Side-chain changes in a nanobody designed against the mannitol-specific phosphotransferase enzyme IIA component

The target, from Bacillota, is the mannitol-specific phosphotransferase enzyme IIA component, or possibly one domain of it: MEVLTADNVMLGLPSEERFEAIKRVGKKLVENGYVEEQYIEGMIKREEDISTYIGNGVAIPHAVSEYVKYIKGSGIVIAQYPQGVDFGAGKAYLVIGIAGKGDEHMNILSKIAIVCSEIDNVKKLVSAKDPEEVINTIEREVL

The starting nanobody, numbered sequentially along its chain: QVQLQESGGGLVQPGGSLRLSCAASGTSIEFSHIGWYRQAPGKERELVASIALLGTLSYAESVEGRFTISRDNVKNTLYLQMNSLKPEDTAMYYCRDFDSGSWGQGTQVTVSS

Predicted starting complex, target first:
């Protein structure tokens, strides 16, 4: 099961409330076979605990460990919001839904940290006009 | 399995300083959302400070300017530097990994003249 494919990328989304954005990336994770529906509840609980906004215009909704049993395979979905989604601690222009098992979870987090710590990479992702631009930006930076 | 072990608590006079440590295993501090909570007698646990994946810091209003959260990725250890301590800072201090929900056992801080 591939971690990131073009089908996992949603571009040009209109702004919405942060829990709706979390549900949207959660539903895409379900549709693409990464998680069972119950995983979405875990993503909501995680955001209610402490926001998954991580800085530089990025949020990384994922579930608390109790819901890891609902992960069928590791992967991420990327939702691009050109006008942003208010996550409280900041506006997220990228909302990245994460499903990660074991070591793959930490590998995914490290890749996101490497790419998104550079604001120019975030700007490229927010301005991307096709899913391949998103994939290439992420994969090229993690060499 | 995530395990967290706090240390560095103790008895200190008002205006003094302490540095708390939280040694982690089973997770990477560098790539974790992690922070400090405290619980005074008869009160609920409250968030004191946290550090997010990209290094975004958050502090409770009551400690901002006096406490500094930091991490050492090589030692896989989270720190809380506590300066200008007040009697109301007296509490059990806990390290928490937000992704696993794991808590440490706590370290006692007592600020008393």
């Amino acid at each position: 099961m591939e971690v990131l494919t073009a089908d996992n990328v949603m571009l040009g989304l209109p702004s919405e409330e942060r829990f709706e954005a979390i549900k949207r990336v959660g539903k895409k994770l379900v549709e693409n076979g990464y998680v069972e529906e119950q995983y979405i509840e875990g993503m909501i609980k995680r955001e209610e605990d402490i926001s998954t906004y991580i800085g530089n215009g990025v949020a990384i909704p994922h579930a608390v460990s109790e819901y890891v049993k609902y992960i069928k395979g590791s992967g991420i979905v990327i939702a691009q919001y050109p006008q942003g989604v208010d996550f409280g601690a900041g506006k997220a222009y990228l909302v990245i839904g994460i499903a990660g098992k074991g070591d793959e979870h930490m590998n995914i987090l490290s890749k996101i940290a490497i790419v998104c710590s550079e604001i120019d990479n975030v700007k490229k992702l927010v301005s991307a006009k096709d899913p391949e631009e998103v994939i290439n930006t992420i994969e090229r930076e993690v060499l | 399995q995530v395990q967290l072990q706090e240390s560095g608590g103790g008895l200190v006079q008002p205006g003094g300083s302490l540095r708390l440590s939280c040694a982690a295993s089973g997770t990477s501090i560098e790539f974790s959302h992690i922070g400090w909570y405290r619980q005074a007698p008869g009160k609920e646990r409250e968030l004191v400070a946290s550090i997010a994946l990209l290094g975004t810091l958050s502090y409770a209003e009551s400690v901002e300017g006096r406490f500094t959260i930091s991490r050492d990725n090589v030692k896989n250890t989270l720190y809380l530097q506590m300066n200008s301590l007040k009697p109301e800072d007296t509490a059990m201090y806990y390290c928490r990994d937000f992704d696993s929900g794991s808590w440490g056992q706590g370290t006692q801080v007592t600020v008393s003249s």

All structures and outcomes here are computational predictions, not measurements.

1. The change is D99R, and the binder's predicted hold on the target is looser. In the starting design, D99 of CDR3 forms a salt bridge with target R46 and a hydrogen bond with target H62. With arginine there, the binder has no reliable pose. The likely reason is charge reversal, which replaces an attraction to R46 with a repulsion.

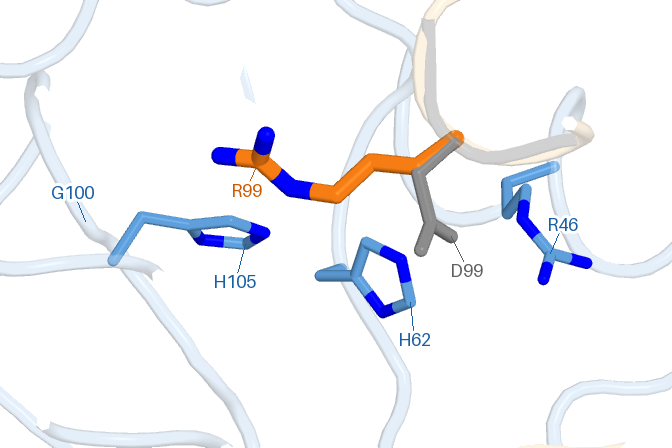
D99R, laid onto the earlier design's pose, near target R46 and H62, with the old side chain gray, the new one orange and target residues blue. In every panel, a dashed line is a polar contact in that particular model; the text counts only contacts that most of the models share.

2. Per the model, F31G probably lowers affinity for the target. F31, in CDR1, rests against a helical target surface formed by M106, S110 and A113. The glycine variant cannot be placed with confidence. Removing the side chain presumably leaves this partly nonpolar surface uncovered, and may also make the loop more flexible.

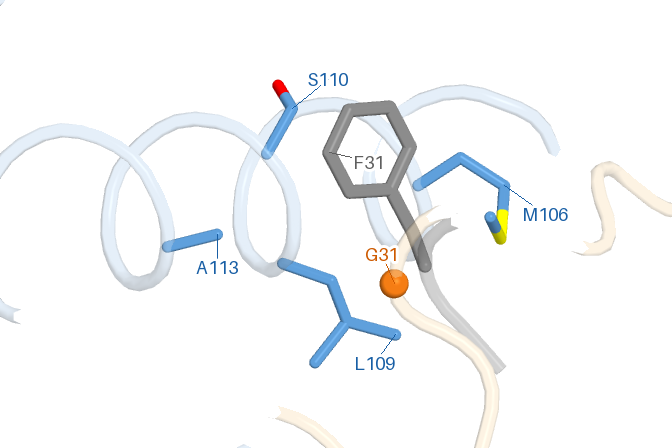
F31G, laid onto the earlier design's pose, near target M106, L109, S110 and A113.

3. With F98W, predicted affinity is lowered relative to the running best, still the starting design. F98 of CDR3 makes a hydrophobic contact with target I50. Tryptophan keeps the aromatic character, yet the binding mode becomes uncertain. Its larger ring may fit poorly there, although no dependable contacts are available to confirm this.

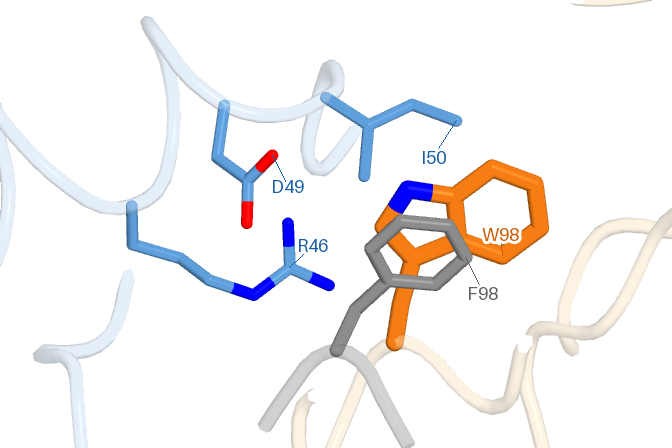
F98W with target R46, D49 and I50.

4. Versus the running best, the L53F variant is predicted to be the weaker binder. L53, in CDR2, lies against target I54 and A113, touching both a loop and a helix. Phenylalanine yields no convincing pose. Since both side chains are hydrophobic, the difficulty is plausibly one of shape, with a rigid ring fitting less well than branched leucine.

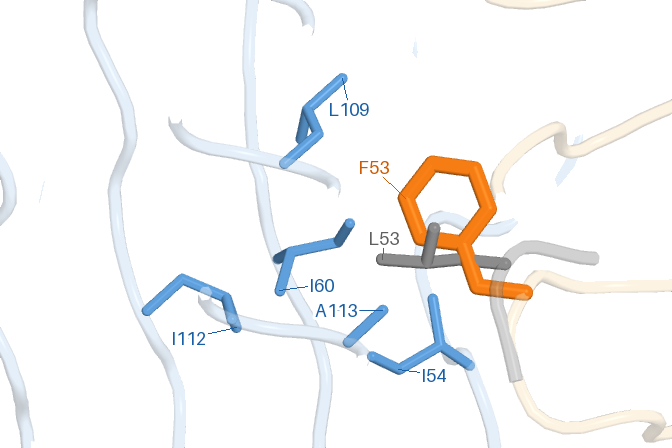
L53F with target I54, I60, L109, I112 and A113.

5. Predicted affinity for the R96Y variant goes down. R96 of CDR3 forms a salt bridge with D49, on a target helix, and the tyrosine variant has no settled position on the target. Tyrosine can donate a hydrogen bond but carries no positive charge, so the loss of the ion pair is a reasonable explanation.

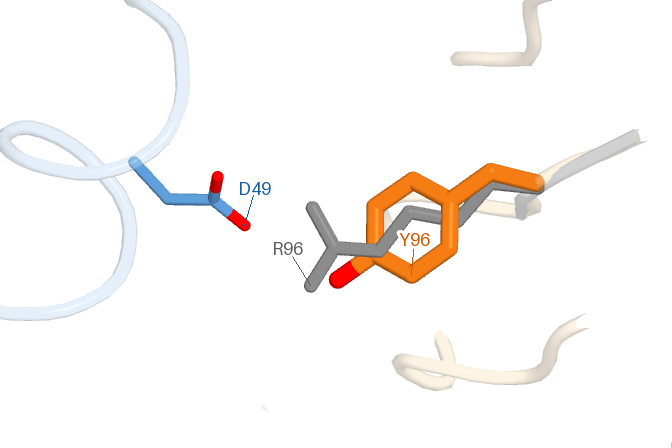
R96Y, laid onto the earlier design's pose, near target D49.

6. The change is S100Q, and the modelled hold is neither tighter nor looser. S100, in CDR3, makes a backbone hydrogen bond with target S65, whereas Q100 only grazes that residue. This contact at the edge of the interface appears to matter little. The running best keeps its serine.

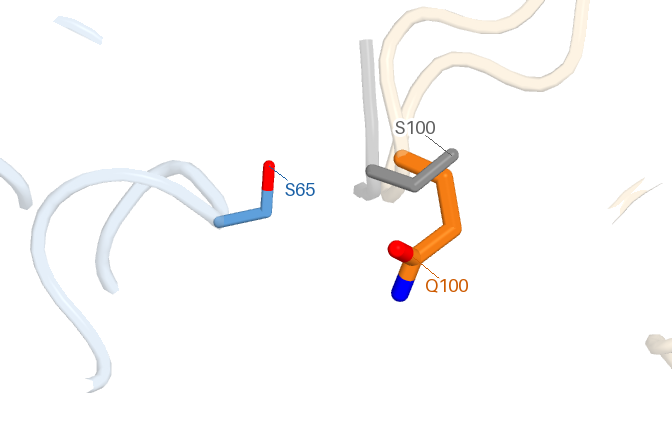
S100Q with target S65.

7. Per the model, S50M and T56N together probably lower affinity. Both lie in CDR2, where S50 only brushes target I50 and T56 forms a hydrogen bond with the backbone of target I54. The double variant lacks a trustworthy pose. Methionine adds bulk and asparagine alters the polar geometry, but their effects cannot be separated.

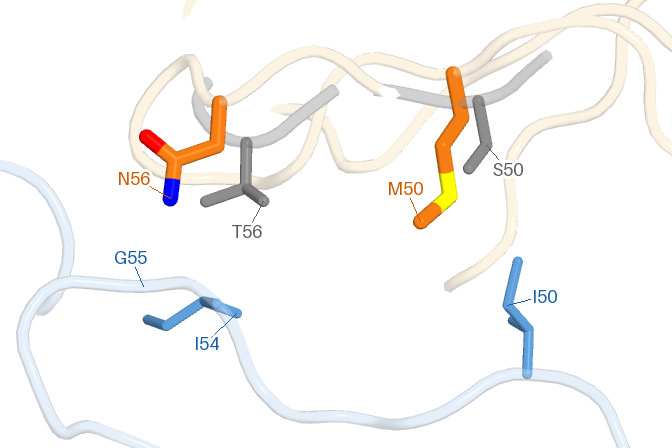
T56N and S50M with target I50, I54 and G55.

8. Consider F31S, for which expected affinity is lowered relative to the running best. As with glycine, the ring's contacts with target M106, S110 and A113 give way to an uncertain pose. Serine restores a side chain, but a small, polar one. The two results suggest that this position needs some nonpolar bulk.

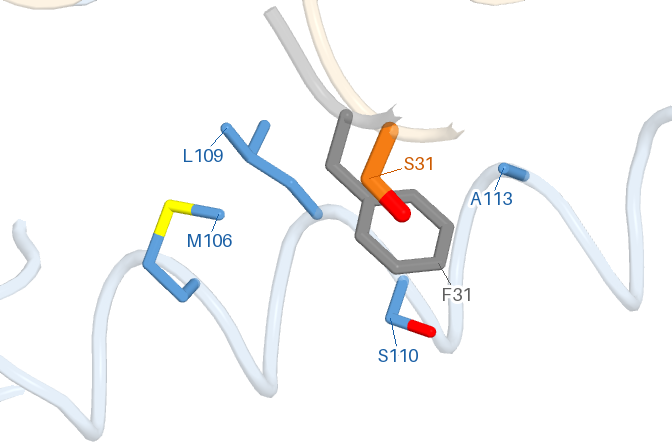
F31S with target M106, L109, S110 and A113.

9. Against the running best, the H33W variant is probably the weaker binder in the model. H33 of CDR1 has two roles, forming a hydrogen bond with target R46 and leaning on target I50. With tryptophan, no clear binding mode emerges. The indole is larger and lacks histidine's acceptor nitrogen, so it may both crowd the site and leave R46 short of a partner.

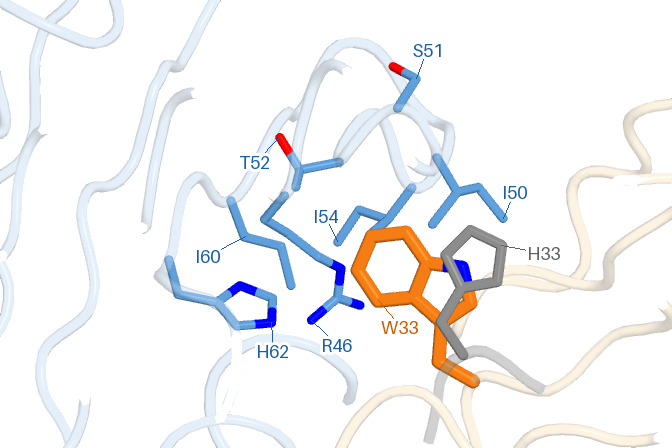
H33W with target R46, I50, S51, T52, I54, I60 and H62.

10. Predicted affinity for the variant carrying F31L and F98L goes down. The two rings had covered separate parts of the target, F31 at M106, S110 and A113, and F98 at I50. With leucine at both positions, the complex is not reliably modelled. Hydrophobic character alone seems insufficient, but this candidate does not show whether one change or both are responsible.

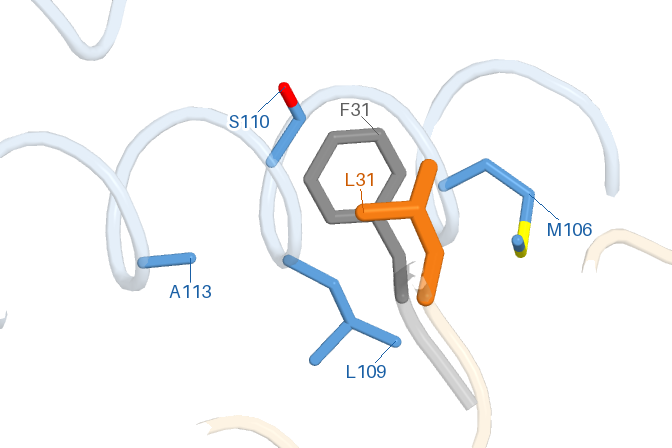
F31L with target M106, L109, S110 and A113.

11. The change is T56F, and the predicted hold is far tighter. Threonine's hydrogen bond to the backbone of target I54 is gone, and the phenyl ring instead lies across target loop residues Y53, I54, G55 and A89. Binder L53 also gains a contact with target L109. Covering this largely nonpolar patch appears to be worth much more than one hydrogen bond, whose partners could equally bond with water. This candidate becomes the running best.

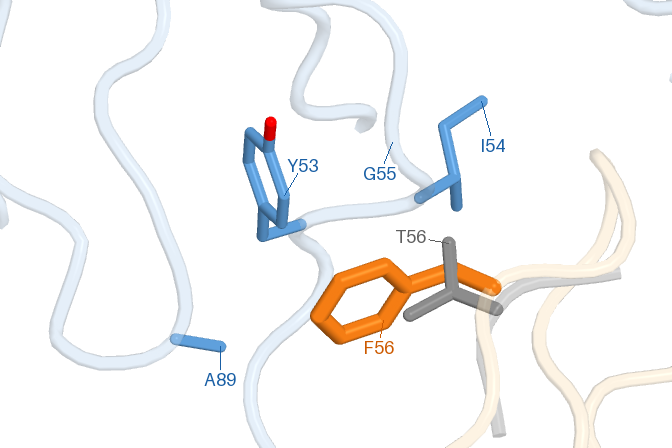
T56F with target Y53, I54, G55 and A89.

12. Per the model, F31V combined with F56L probably leaves affinity about the same. V31 keeps target M106 and S110 and exchanges A113 for L109. L56 keeps target Y53 and I54 but loses G55 and A89, while binder D99 gains a backbone-to-backbone hydrogen bond with target S65. Smaller hydrophobic residues are thus tolerated as a pair, though a gain at one position could mask a loss at the other. Neither change is carried forward.

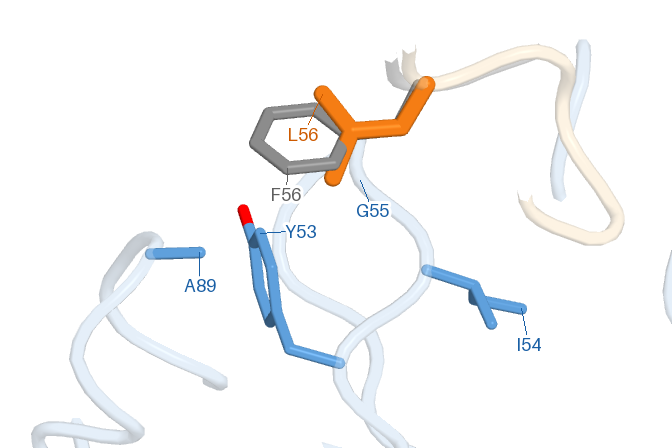
F56L with target Y53, I54, G55 and A89.

13. With L53E, computed affinity is greatly lowered. In the running best, L53 nestles among target I54, L109, I112 and A113, and the glutamate variant has no dependable pose. Burying a carboxylate among these nonpolar side chains would strip it of water with little compensation. Taken with L53F, this suggests a site that selects for both hydrophobicity and shape.

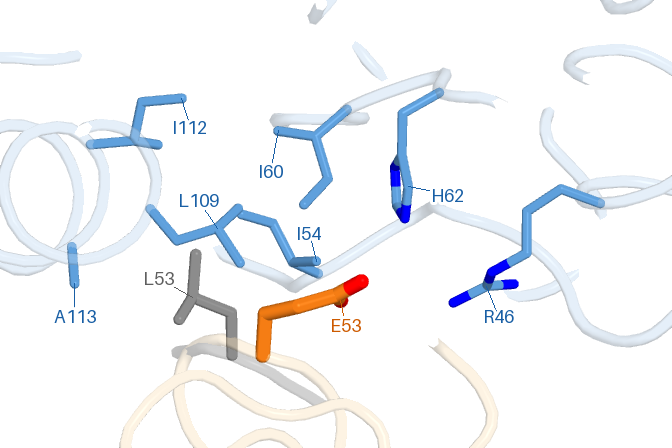
L53E, laid onto the earlier design's pose, near target I54, L109, I112 and A113.

14. Versus the running best, the F31L variant is predicted to be the stronger binder. L31 keeps target M106 and S110 and gives up A113, so the contacts do not explain the gain. Leucine may simply sit more comfortably on the helix while supplying the bulk that glycine and serine lack. The result casts suspicion on F98L in candidate 10, although that design also lacked F56. F31L joins T56F in the running best.

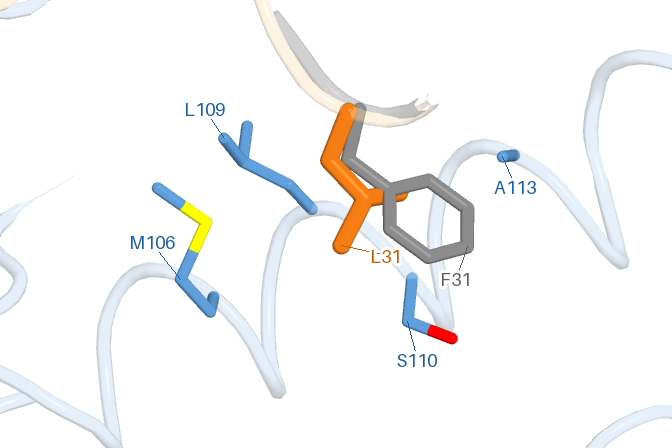
F31L with target M106, L109, S110 and A113.

15. Predicted affinity for the variant carrying L57T and S58Q goes up. In the running best, neither CDR2 position touches the target consistently. T57 still does not, but the longer Q58 reaches target A89, which binder F56 also contacts. This may extend coverage of the loop patch, though neither change is tested alone and the threonine could contribute indirectly. Both are kept.

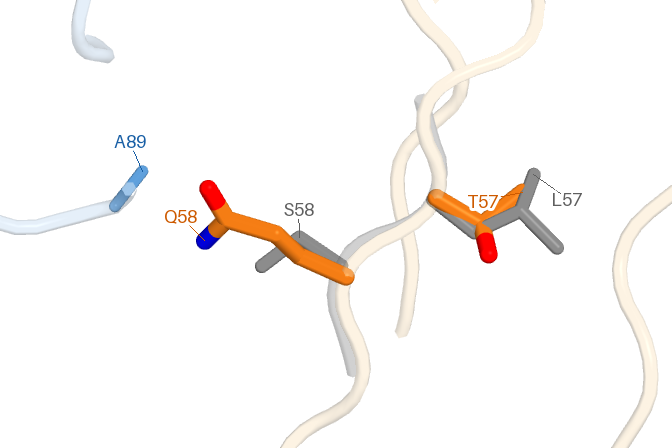
S58Q and L57T with target A89.

The best design overall carries F31L, T56F, L57T and S58Q. It has a confidently modelled interface and is predicted to bind far more strongly than the starting nanobody.

Its sequence is: QVQLQESGGGLVQPGGSLRLSCAASGTSIELSHIGWYRQAPGKERELVASIALLGFTQYAESVEGRFTISRDNVKNTLYLQMNSLKPEDTAMYYCRDFDSGSWGQGTQVTVSS

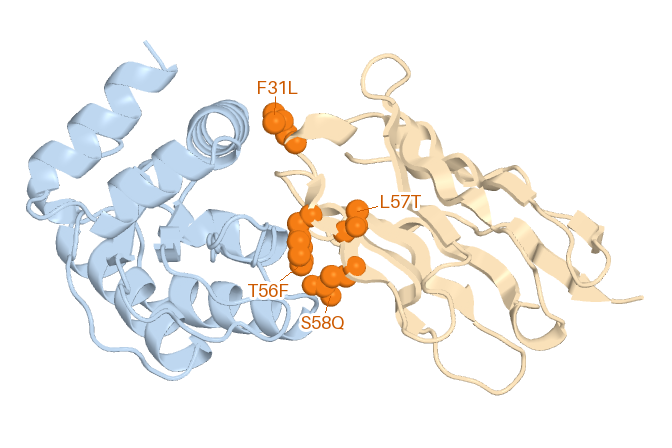
The final complex, with the target pale blue, the binder pale orange and the side chains that differ from the start as orange spheres.

Against this target, the predictions favor a well-fitted hydrophobic CDR2. Leucine at binder position 53 suits the site formed by target I54, L109, I112 and A113. Binder A52 and L54 also meet target I54, with L54 extending to C116 and S117, though neither is varied here. The large gain comes from phenylalanine at binder position 56, over target Y53, I54, G55 and A89; leucine may also serve, on the evidence of one paired change. Threonine and glutamine at positions 57 and 58 are favored together. In CDR1, position 31 does best with a medium-sized nonpolar side chain, leucine, against target M106 and S110.

The predictions also favor keeping the binder's polar anchors: acidic D99 for target R46 and H62, basic R96 for target D49, and H33 for target R46. Binder H33 and F98 together cover target I50, while position 100 tolerates serine or glutamine. The changes to avoid are reversing the charge at 99, removing it at 96, introducing an acid at 53, reducing 31 to glycine or serine, and placing bulkier aromatic residues at 33, 53 or 98.